# Designing a minibinder for a highly charged surface

How does a small protein grip a surface crowded with charges? Charged side chains are comfortable in water, and covering them has a cost unless the binder supplies suitable partners. This site on 5,10-methylenetetrahydromethanopterin reductase poses that problem to a 94-residue minibinder. All structures and outcomes here come from computation, not from experiment.

Target sequence: MSDTKRVSDRGDRVGIYLQDKRPLEENLELVQYAEQQGFDEVWQAESRLARDAITPMGAYAAVTDDIKIGAGVINNWTRNTALIAQTMSTLEELAGRDRILCGIGAWWEPLASKVGVDRRKPLRAMRETVEVTKRLLEMENVTYDGEFVNVEDIELDVVHGDTGPRSVPVYVGGTGFKMLELTGHFADGALLNYLVSPEYNQKALDALENGAERGGRSLEDIDRPQLVVCSMDHDADKALDNARELITQYLGQQPHIMKASGVSQDLIDEVGEAIGGWPADADDIEKGMDLIPDEVVHKLTASGTPEQCREKVREYAENGCQCPVLYPLGEDRELMIDEFADGYM

Starting binder: SERRRMRRRIMDLFEEVIELLDEATKEIHKLMKNSSDNQEVLKALDEYLFDVYDEIYLRRERFQMNGSGDGDEQLEEFLEEVIEILEEMLEALQ

In silico complex, binder last:
């Protein structure tokens, strides 16, 4: 039982996004601190073969009382759909109702190929995964004969605590507009990505709304947390510099998304030339970092002093983000948590 | 360089294909909403275009992750053929 005052009590939802850069024990302590300061959500990444999302989610659930805990995201290729639903149900047993968030993404090349997975038709595979996962979490008996998901006469068997429908909403994480339309049609929410601009968000919202309407819903029915790079430092120049490596990487890797975010084609081309094309290693990425002007850092990230970060987060919130999920850069992650504990609007 | 120009061309072709897919999908959804007798055909066409989106997005991802240039001419030709097909489909839908 928690009496922690939440940032969302003021109408301002906020979360934290964790990856693999710190020892897991440090992240456990940080999640407890974020909860203590009133943060609403933690989302755990599963990228590369560095750290899975599920193990940390279980640990976070065991050491916290109220914060929501999301996979941000697992992929639908390395886990069977029934296992996804079972896993989320088990996490809910540990954490309690209304605490577990199931974020699913379509994964990426070349990692899928390197582990022997043929990622063909990612849109269709995602549609089938979301449909079946949601039905299993509703405690339905499911038979489904899809191209990618094939199950026969299965249902979750929850025998402890509340044995009715699970309270685990299913999110899709993706940046492509057709994947966002699919999300609006079939999912409970969209985990919007970082390193996109508020300008990009307008197109993302249009896609989500189109999908929702096909499903007989509205945009208001689709929860919209968004990953936001947050590079906070009292030294604004240091904060902006800390974000340049990741921006350079994404300019090389996803130029079409950067263009949708309002980054000029000239800059995309110049960075691409400077890093020697994609794929690029860390040494190559470093060659493009000085080309990234401050205005692009501010366009794609919440970077700078605490007030500059809150201003940018406010801008995302005014453009469809319902819960900024902050990806902390730099050494002092507690500073970021402290500076958002009283909200941002 | 010649290679950078080809790669720019291919990204432009991907953009054009996606724009045509968006237009065709919008026309199909409009026809479905306005009470056409051809609902089964329209649904089948919508599902077909959904699979074309899948193929195009996957090919773009693989192209962006492959810096070698191998197969770029074949990819360009493929995208040009897809554009032609989608333009013909749009004419038929209108």
């Amino acid at each position: 039982m928690s009496d922690t005052k939440r940032v969302s009590d003021r109408g301002d939802r906020v979360g934290i996004y964790l990856q693999d850069k710190r020892p897991l024990e440090e992240n456990l302590e940080l999640v407890q601190y974020a909860e203590q300061q009133g943060f609403d959500e933690v989302w755990q990444a599963e990228s590369r073969l560095a750290r899975d999302a599920i193990t940390p989610m279980g640990a976070y659930a065991a050491v916290t009382d109220d914060i929501k805990i999301g996979a941000g995201v697992i992929n639908n290729w390395t886990r069977n759909t029934a296992l996804i639903a079972q896993t989320m149900s088990t996490l809910e047993e540990l954490a309690g109702r209304d605490r577990i968030l199931c974020g699913i993404g379509a994964w990426w090349e070349p990692l899928a190929s390197k582990v022997g997975v043929d990622r063909r038709k990612p849109l269709r595979a995602m549609r089938e995964t979301v449909e079946v996962t949601k039905r299993l979490l509703e405690m339905e008996n499911v038979t489904y004969d899809g191209e990618f998901v094939n199950v026969e006469d299965i249902e979750l068997d929850v025998v402890h605590g509340d044995t009715g429908p699970r309270s685990v909403p299913v999110y899709v994480g993706g940046t492509g507009f057709k994947m966002l339309e699919l999300t609006g049609h079939f999912a409970d929410g969209a985990l919007l990505n970082y390193l996109v601009s508020p300008e990009y968000n307008q197109k993302a919202l249009d896609a989500l709304e189109n999908g929702a309407e096909r499903g007989g819903r509205s945009l208001e029915d689709i929860d919209r947390p968004q990953l936001v790079v947050c590079s906070m430092d009292h030294d604004a120049d240091k904060a902006l510099d800390n974000a340049r490596e990741l921006i350079t990487q994404y300019l090389g890797q996803q130029p079409h998304i950067m263009k949708a975010s309002g980054v000029s084609q000239d800059l995309i081309d110049e960075v691409g030339e400077a890093i020697g094309g994609w794929p690029a290693d860390a040494d190559d990425i470093e060659k493009g970092m000085d080309l990234i002007p401050d205005e692009v850092v501010h366009k794609l990230t919440a970077s700078g002093t605490p007030e500059q970060c809150r201003e940018k987060v406010r801008e995302y919130a005014e453009n469809g983000c319902q819960c900024p999920v902050l990806y902390p850069l730099g050494e002092d992650r507690e500073l970021m948590i402290d500076e958002f504990a009283d909200g941002y609007m | 360089s010649e290679r950078r120009r080809m790669r720019r061309r291919i990204m432009d072709l991907f953009e054009e294909v996606i724009e045509l897919l968006d237009e065709a999908t919008k026309e199909i959804h409009k026809l479905m909403k306005n009470s056409s007798d051809n609902q089964e055909v329209l649904k089948a066409l919508d599902e077909y275009l959904f699979d074309v989106y899948d193929e195009i997005y996957l090919r773009r991802e693989r192209f962006q992750m492959n810096g070698s240039g191998d197969g770029d001419e074949q990819l360009e030709e493929f995208l040009e053929e897809v554009i032609e097909i989608l333009e013909e489909m749009l004419e038929a839908l209108q």

The binder's second helix lies along the target's basic stretch from Arg119 to Arg127, while its first helix reaches Arg214, Lys259, Asp269 and Glu273. A script chooses the mutations, and each round is compared with the best design so far.

## Round 1

Assume T25S+G67R is introduced. Is binding predicted to drop? No, it is predicted to rise, and both mutations are kept.

The binder's loop residue Gly67 only grazes the target's Trp278 and Pro279. Arg67 packs against both and hydrogen-bonds to the backbone of Gly276 and Pro279. In helix 1, serine brushes the target's Lys178 just as threonine did. The arginine's reach is the likelier explanation, though the two mutations are not tested separately.

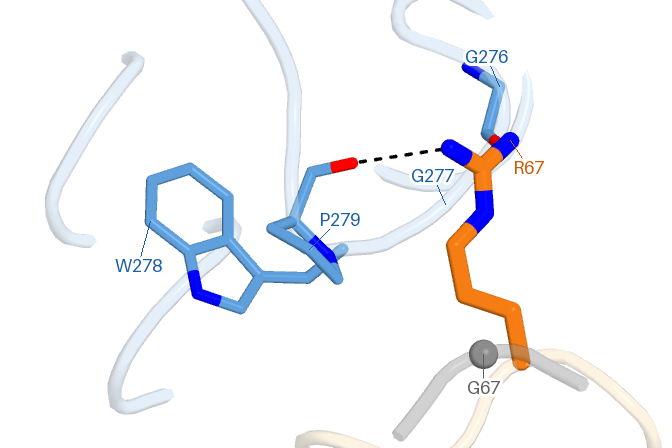
G67R beside the target's Gly276 to Pro279, with the old side chain gray, the new one orange and target residues blue. Throughout, dashed lines are the polar contacts of just the one model drawn; the text goes by what most predictions agree on, which may be fewer bonds.

## Round 2

What does E47F+E61A do to binding? It is predicted to impair it severely, so the pair is discarded.

Both binder glutamates sit in helix 2. Glu47 forms salt bridges with the target's Arg124 and Arg127, whereas phenylalanine merely rests against Arg127. Glu61 pairs with the target's Arg119 and hydrogen-bonds to the Glu109 backbone, and alanine holds neither. New contacts elsewhere apparently cannot make up for the lost charge pairing.

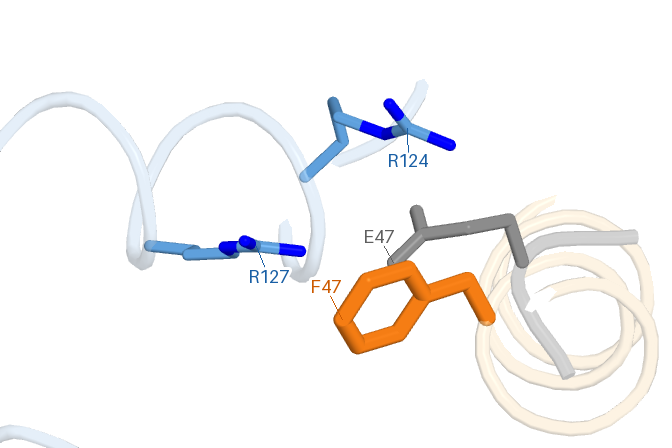
E47F with the target's Arg124 and Arg127.

## Round 3

Could you tell me whether D12P+D51S improves affinity? No, predicted affinity drops, and neither mutation stays.

In binder helix 2, Ser51 replaces aspartate's salt bridge to the target's Arg124 with a hydrogen bond. Position 12 has no lasting target contact before or after, but proline lacks a backbone amide hydrogen and may disturb helix 1. Either change could be responsible.

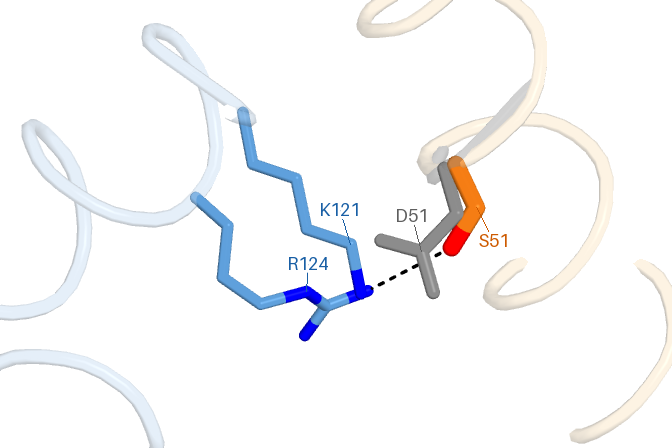
D51S with the target's Lys121 and Arg124.

## Round 4

Is E61G+R62V enhancing, neutral or detrimental? It is predicted to be detrimental and is set aside.

Glycine gives up the binder's hold on the target's Glu109 and Arg119, and neighboring Val62 cannot replace arginine's salt bridge to the target's Asp118. Both new residues also favor helices less than the old ones, which may add to the cost.

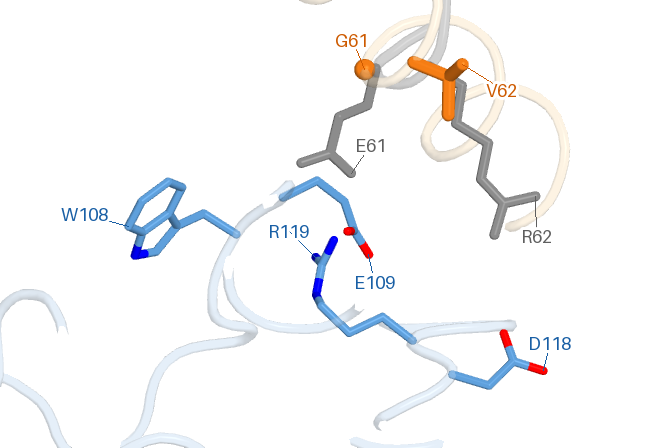
E61G+R62V with the target's Trp108, Glu109, Asp118 and Arg119.

## Round 5

Weaker or stronger: the binder with D54Y+R67V? Much weaker, by prediction, and it goes no further.

Asp54, in binder helix 2, nestles against the target's Lys121, Pro122 and Leu123 and accepts hydrogen bonds from the backbone of Leu123 and Arg124. Tyrosine is plausibly too large for that niche, while valine lacks Arg67's hydrogen-bonding group. The variant cannot be placed reliably on the target, so its contacts are unknown.

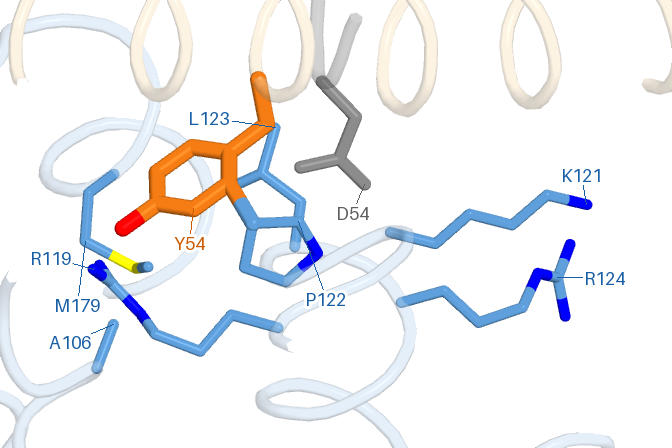
D54Y amid the target's Arg119 and Lys121 to Arg124.

## Round 6

Suppose we introduce R60Q+N66E. Does predicted binding fall? No, it stays about level, and the best design so far stands.

In binder helix 2, Gln60 still packs against the target's His256 but lacks arginine's hydrogen bond to it. Loop position 66 makes no stable contact either way. That hydrogen bond seems dispensable.

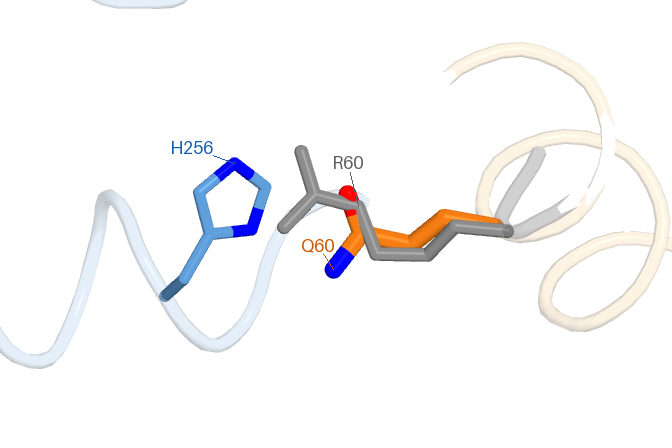
R60Q with the target's His256.

## Round 7

How does E47W+R60Q affect binding? It is predicted to impair it, and the pair is dropped.

The binder's Trp47 lies against the target's Arg127, His185 and Phe186 but forfeits the salt bridges to Arg124 and Arg127. Gln60 now scarcely reaches the target's His256. Since R60Q was tolerated in round 6, suspicion falls on the tryptophan: added packing seems a poor substitute for charge here.

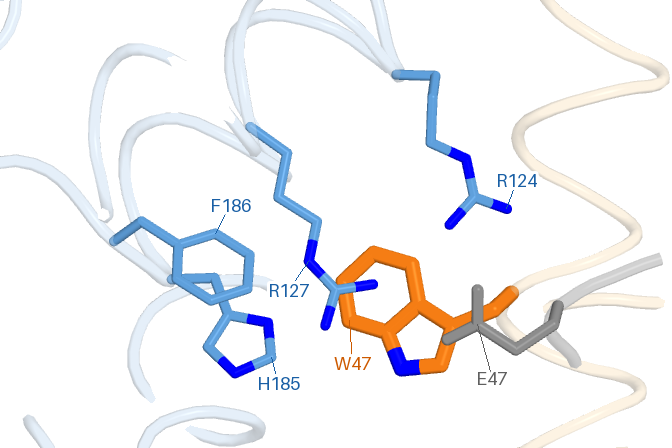
E47W with the target's Arg124, Arg127, His185 and Phe186.

## Round 8

Would D54N+R67L improve affinity? No, predicted affinity falls sharply, so the earlier residues remain.

The binder's Asn54 keeps the backbone hydrogen bonds to the target's Leu123 and Arg124, but loses the Pro122 contact and the negative charge. Leu67 packs against the target's Gly276 without arginine's hydrogen bonds. Aspartate's charge may matter in these basic surroundings, but the loss at 67 could also explain the result.

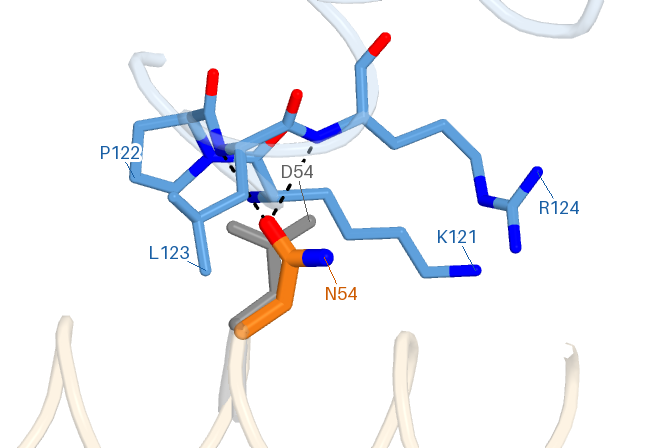
D54N with the target's Lys121 to Arg124.

## Round 9

How would you classify E47K+D54P: enhancing, neutral or detrimental? It is predicted to be strongly detrimental and is rejected.

No trustworthy bound arrangement emerges, so we can only reason from chemistry. Lysine puts a positive charge where the binder faced the target's Arg124 and Arg127. Proline removes Asp54's carboxylate and may kink helix 2.

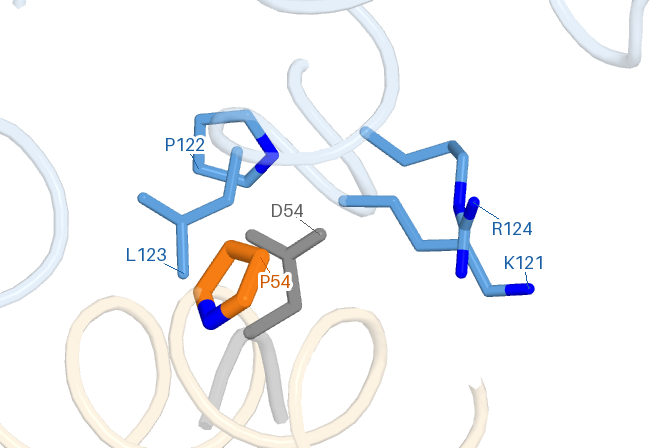
D54P, laid onto the earlier design's pose, with the target's Lys121 to Arg124.

## Round 10

Is the binder with L58R+R67K weaker or stronger? Neither, in the prediction, and the pair is not adopted.

The binder's Lys67 preserves the hydrogen bonds to the target's Gly276 and Pro279 backbone, suggesting that either long, basic side chain can serve. In helix 2, Arg58 trades leucine's packing on the target's Arg120 for a salt bridge with Asp118. Meanwhile, the binder's Glu61 loses its hydrogen bond to Glu109 and sits near that residue's like charge. Gains and losses may cancel.

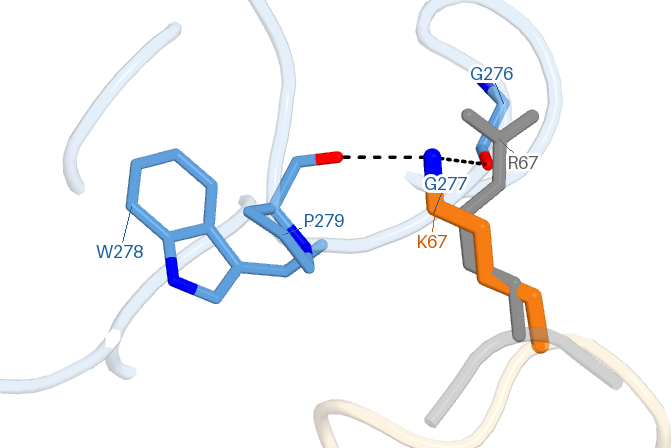
R67K with the target's Gly276 to Pro279.

## Round 11

Assume R4L+D12F is introduced. Is binding expected to drop? No, it is predicted to hold about steady, and the best design so far is unchanged.

Near the start of binder helix 1, Leu4 gives up arginine's salt bridge to the target's Glu273, while Phe12, like aspartate, finds no lasting partner. This salt bridge appears to contribute little, perhaps because water competes well for it.

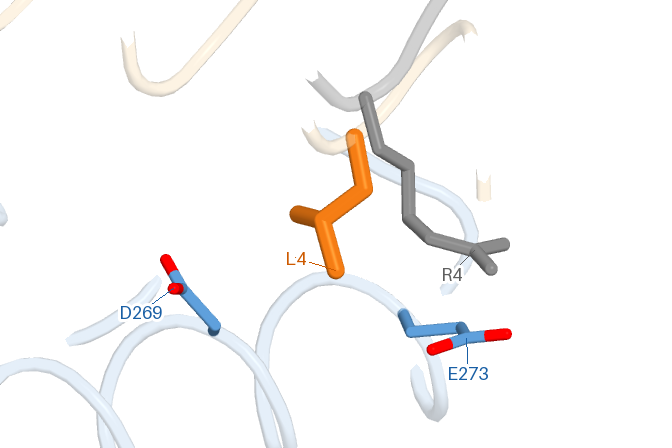
R4L with the target's Asp269 and Glu273.

## Round 12

What does D54F+Q64L do to binding? It is predicted to impair it greatly, and both mutations are abandoned.

Once again, the complex cannot be modelled with confidence. Phenylalanine's side chain cannot accept the hydrogen bonds that the binder's Asp54 receives from the target backbone. Farther along helix 2, leucine cannot reproduce Gln64's hydrogen bond to the target's His256. Their separate costs are unknown.

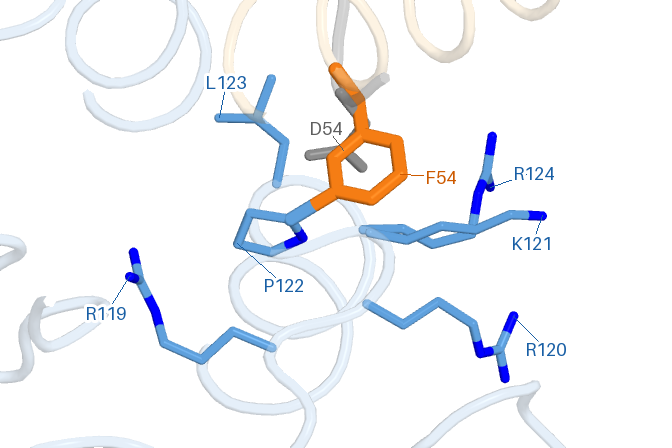
D54F with the target's Arg119 to Arg124.

## Round 13

Can you say whether D51E+R62K improves affinity? No, predicted affinity declines, and the pair is left behind.

The binder's longer Glu51 pairs with the target's Lys121 as well as Arg124, but also approaches the negatively charged Glu147. Lys62 loses arginine's salt bridge to the target's Asp118. Both mutations conserve charge, so reach and geometry probably matter too.

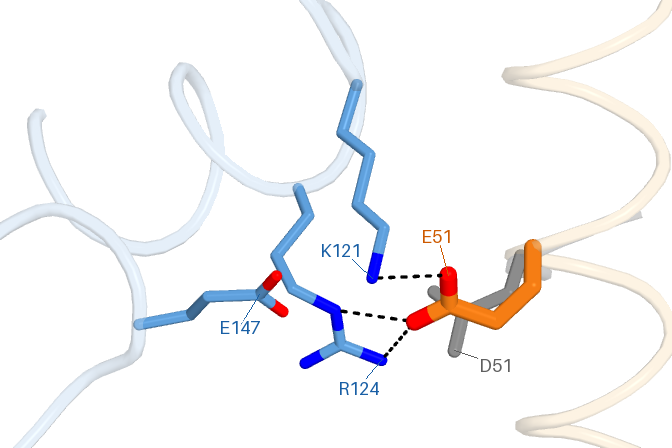
D51E with the target's Lys121, Arg124 and Glu147.

## Round 14

Enhancing, neutral or detrimental: which describes L58V+Q64N? Enhancing, according to the prediction, and both mutations carry forward.

In binder helix 2, Val58 packs against the target's Pro122 where leucine touched Arg120. Asn64 stays against the target's Pro255, although both it and the binder's Arg60 now lack hydrogen bonds to His256. Helix 1 gains contacts with the target's Pro255, Asp266 and Asp269. The shorter side chains may let the binder settle more favorably.

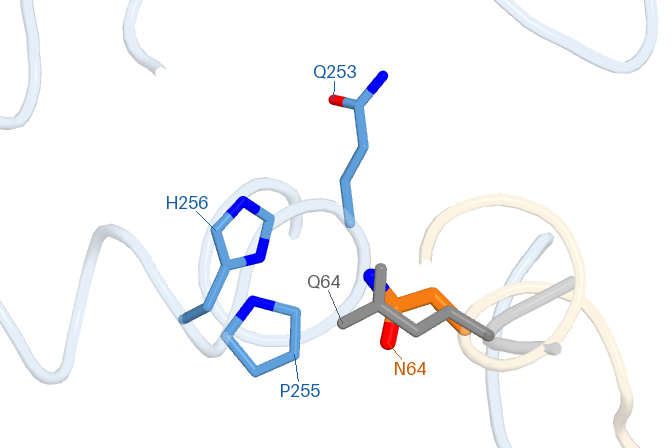
Q64N with the target's Gln253, Pro255 and His256.

## Round 15

Weaker or stronger: the binder with H29Y+F50L? Stronger, by prediction, and both mutations are kept.

In binder helix 1, Tyr29 packs against the target's Glu213 and Arg214, and Ser25 takes over hydrogen bonding to Arg214 from histidine. In helix 2, Leu50 retains the target's Leu123 and Arg124 but gives up phenylalanine's contacts with Arg127, Lys178 and Leu182. The binder's Tyr57 also reaches the target's Gly176. The fit may be better overall, but the contacts do not reveal which mutation helps.

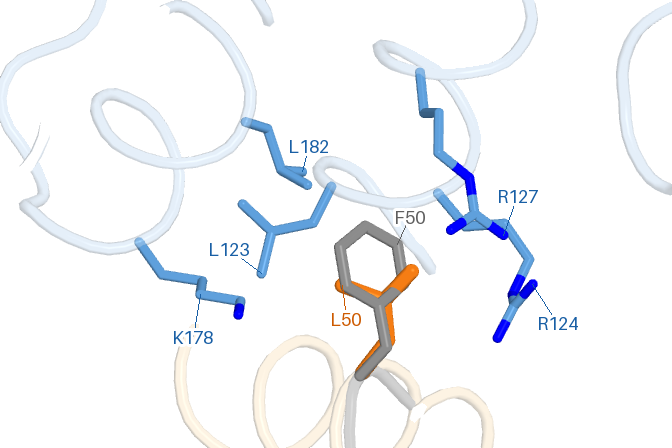
F50L with the target's Leu123, Arg124, Arg127, Lys178 and Leu182.

## What this target wants

The best design overall carries T25S+H29Y+F50L+L58V+Q64N+G67R and is predicted to bind far better than the start, with a confidently modelled interface.

Final binder: SERRRMRRRIMDLFEEVIELLDEASKEIYKLMKNSSDNQEVLKALDEYLLDVYDEIYVRRERFNMNRSGDGDEQLEEFLEEVIEILEEMLEALQ

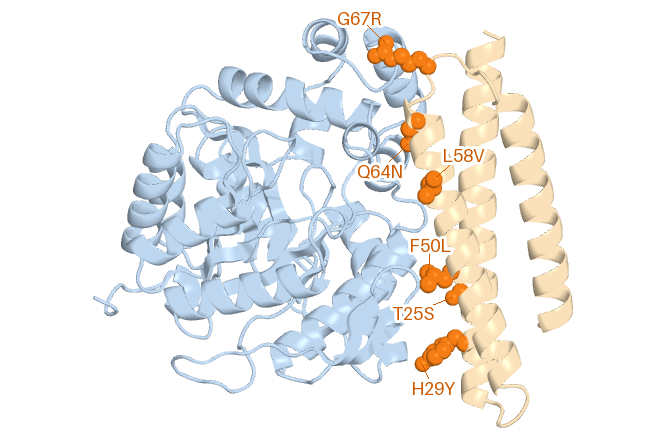
The final complex, with the target pale blue, the binder pale orange and side chains that differ from the start as orange spheres.

The predictions favor an acidic face on binder helix 2: Glu47 and Asp51 against the target's Lys121, Arg124 and Arg127, Glu61 against Arg119, and Asp54 against the backbone of Leu123 and Arg124. Beside these acids, they favor compact nonpolar residues at 50 and 58, with Tyr53 and Tyr57 against the target's Leu123 and Lys178. Binder position 67 suits arginine or lysine reaching the target's Gly276 to Pro279 loop. Ser25 and Tyr29 complement the target's Arg214, and Asn64 suits its Pro255, while binder positions 4 and 60 seem more forgiving.

Because the mutations come in pairs, individual assignments remain inferences. Still, the predictions argue against replacing Asp54, putting aromatic or positive side chains at 47, stripping the side chain at 61, giving up Arg62, or placing proline within the helices.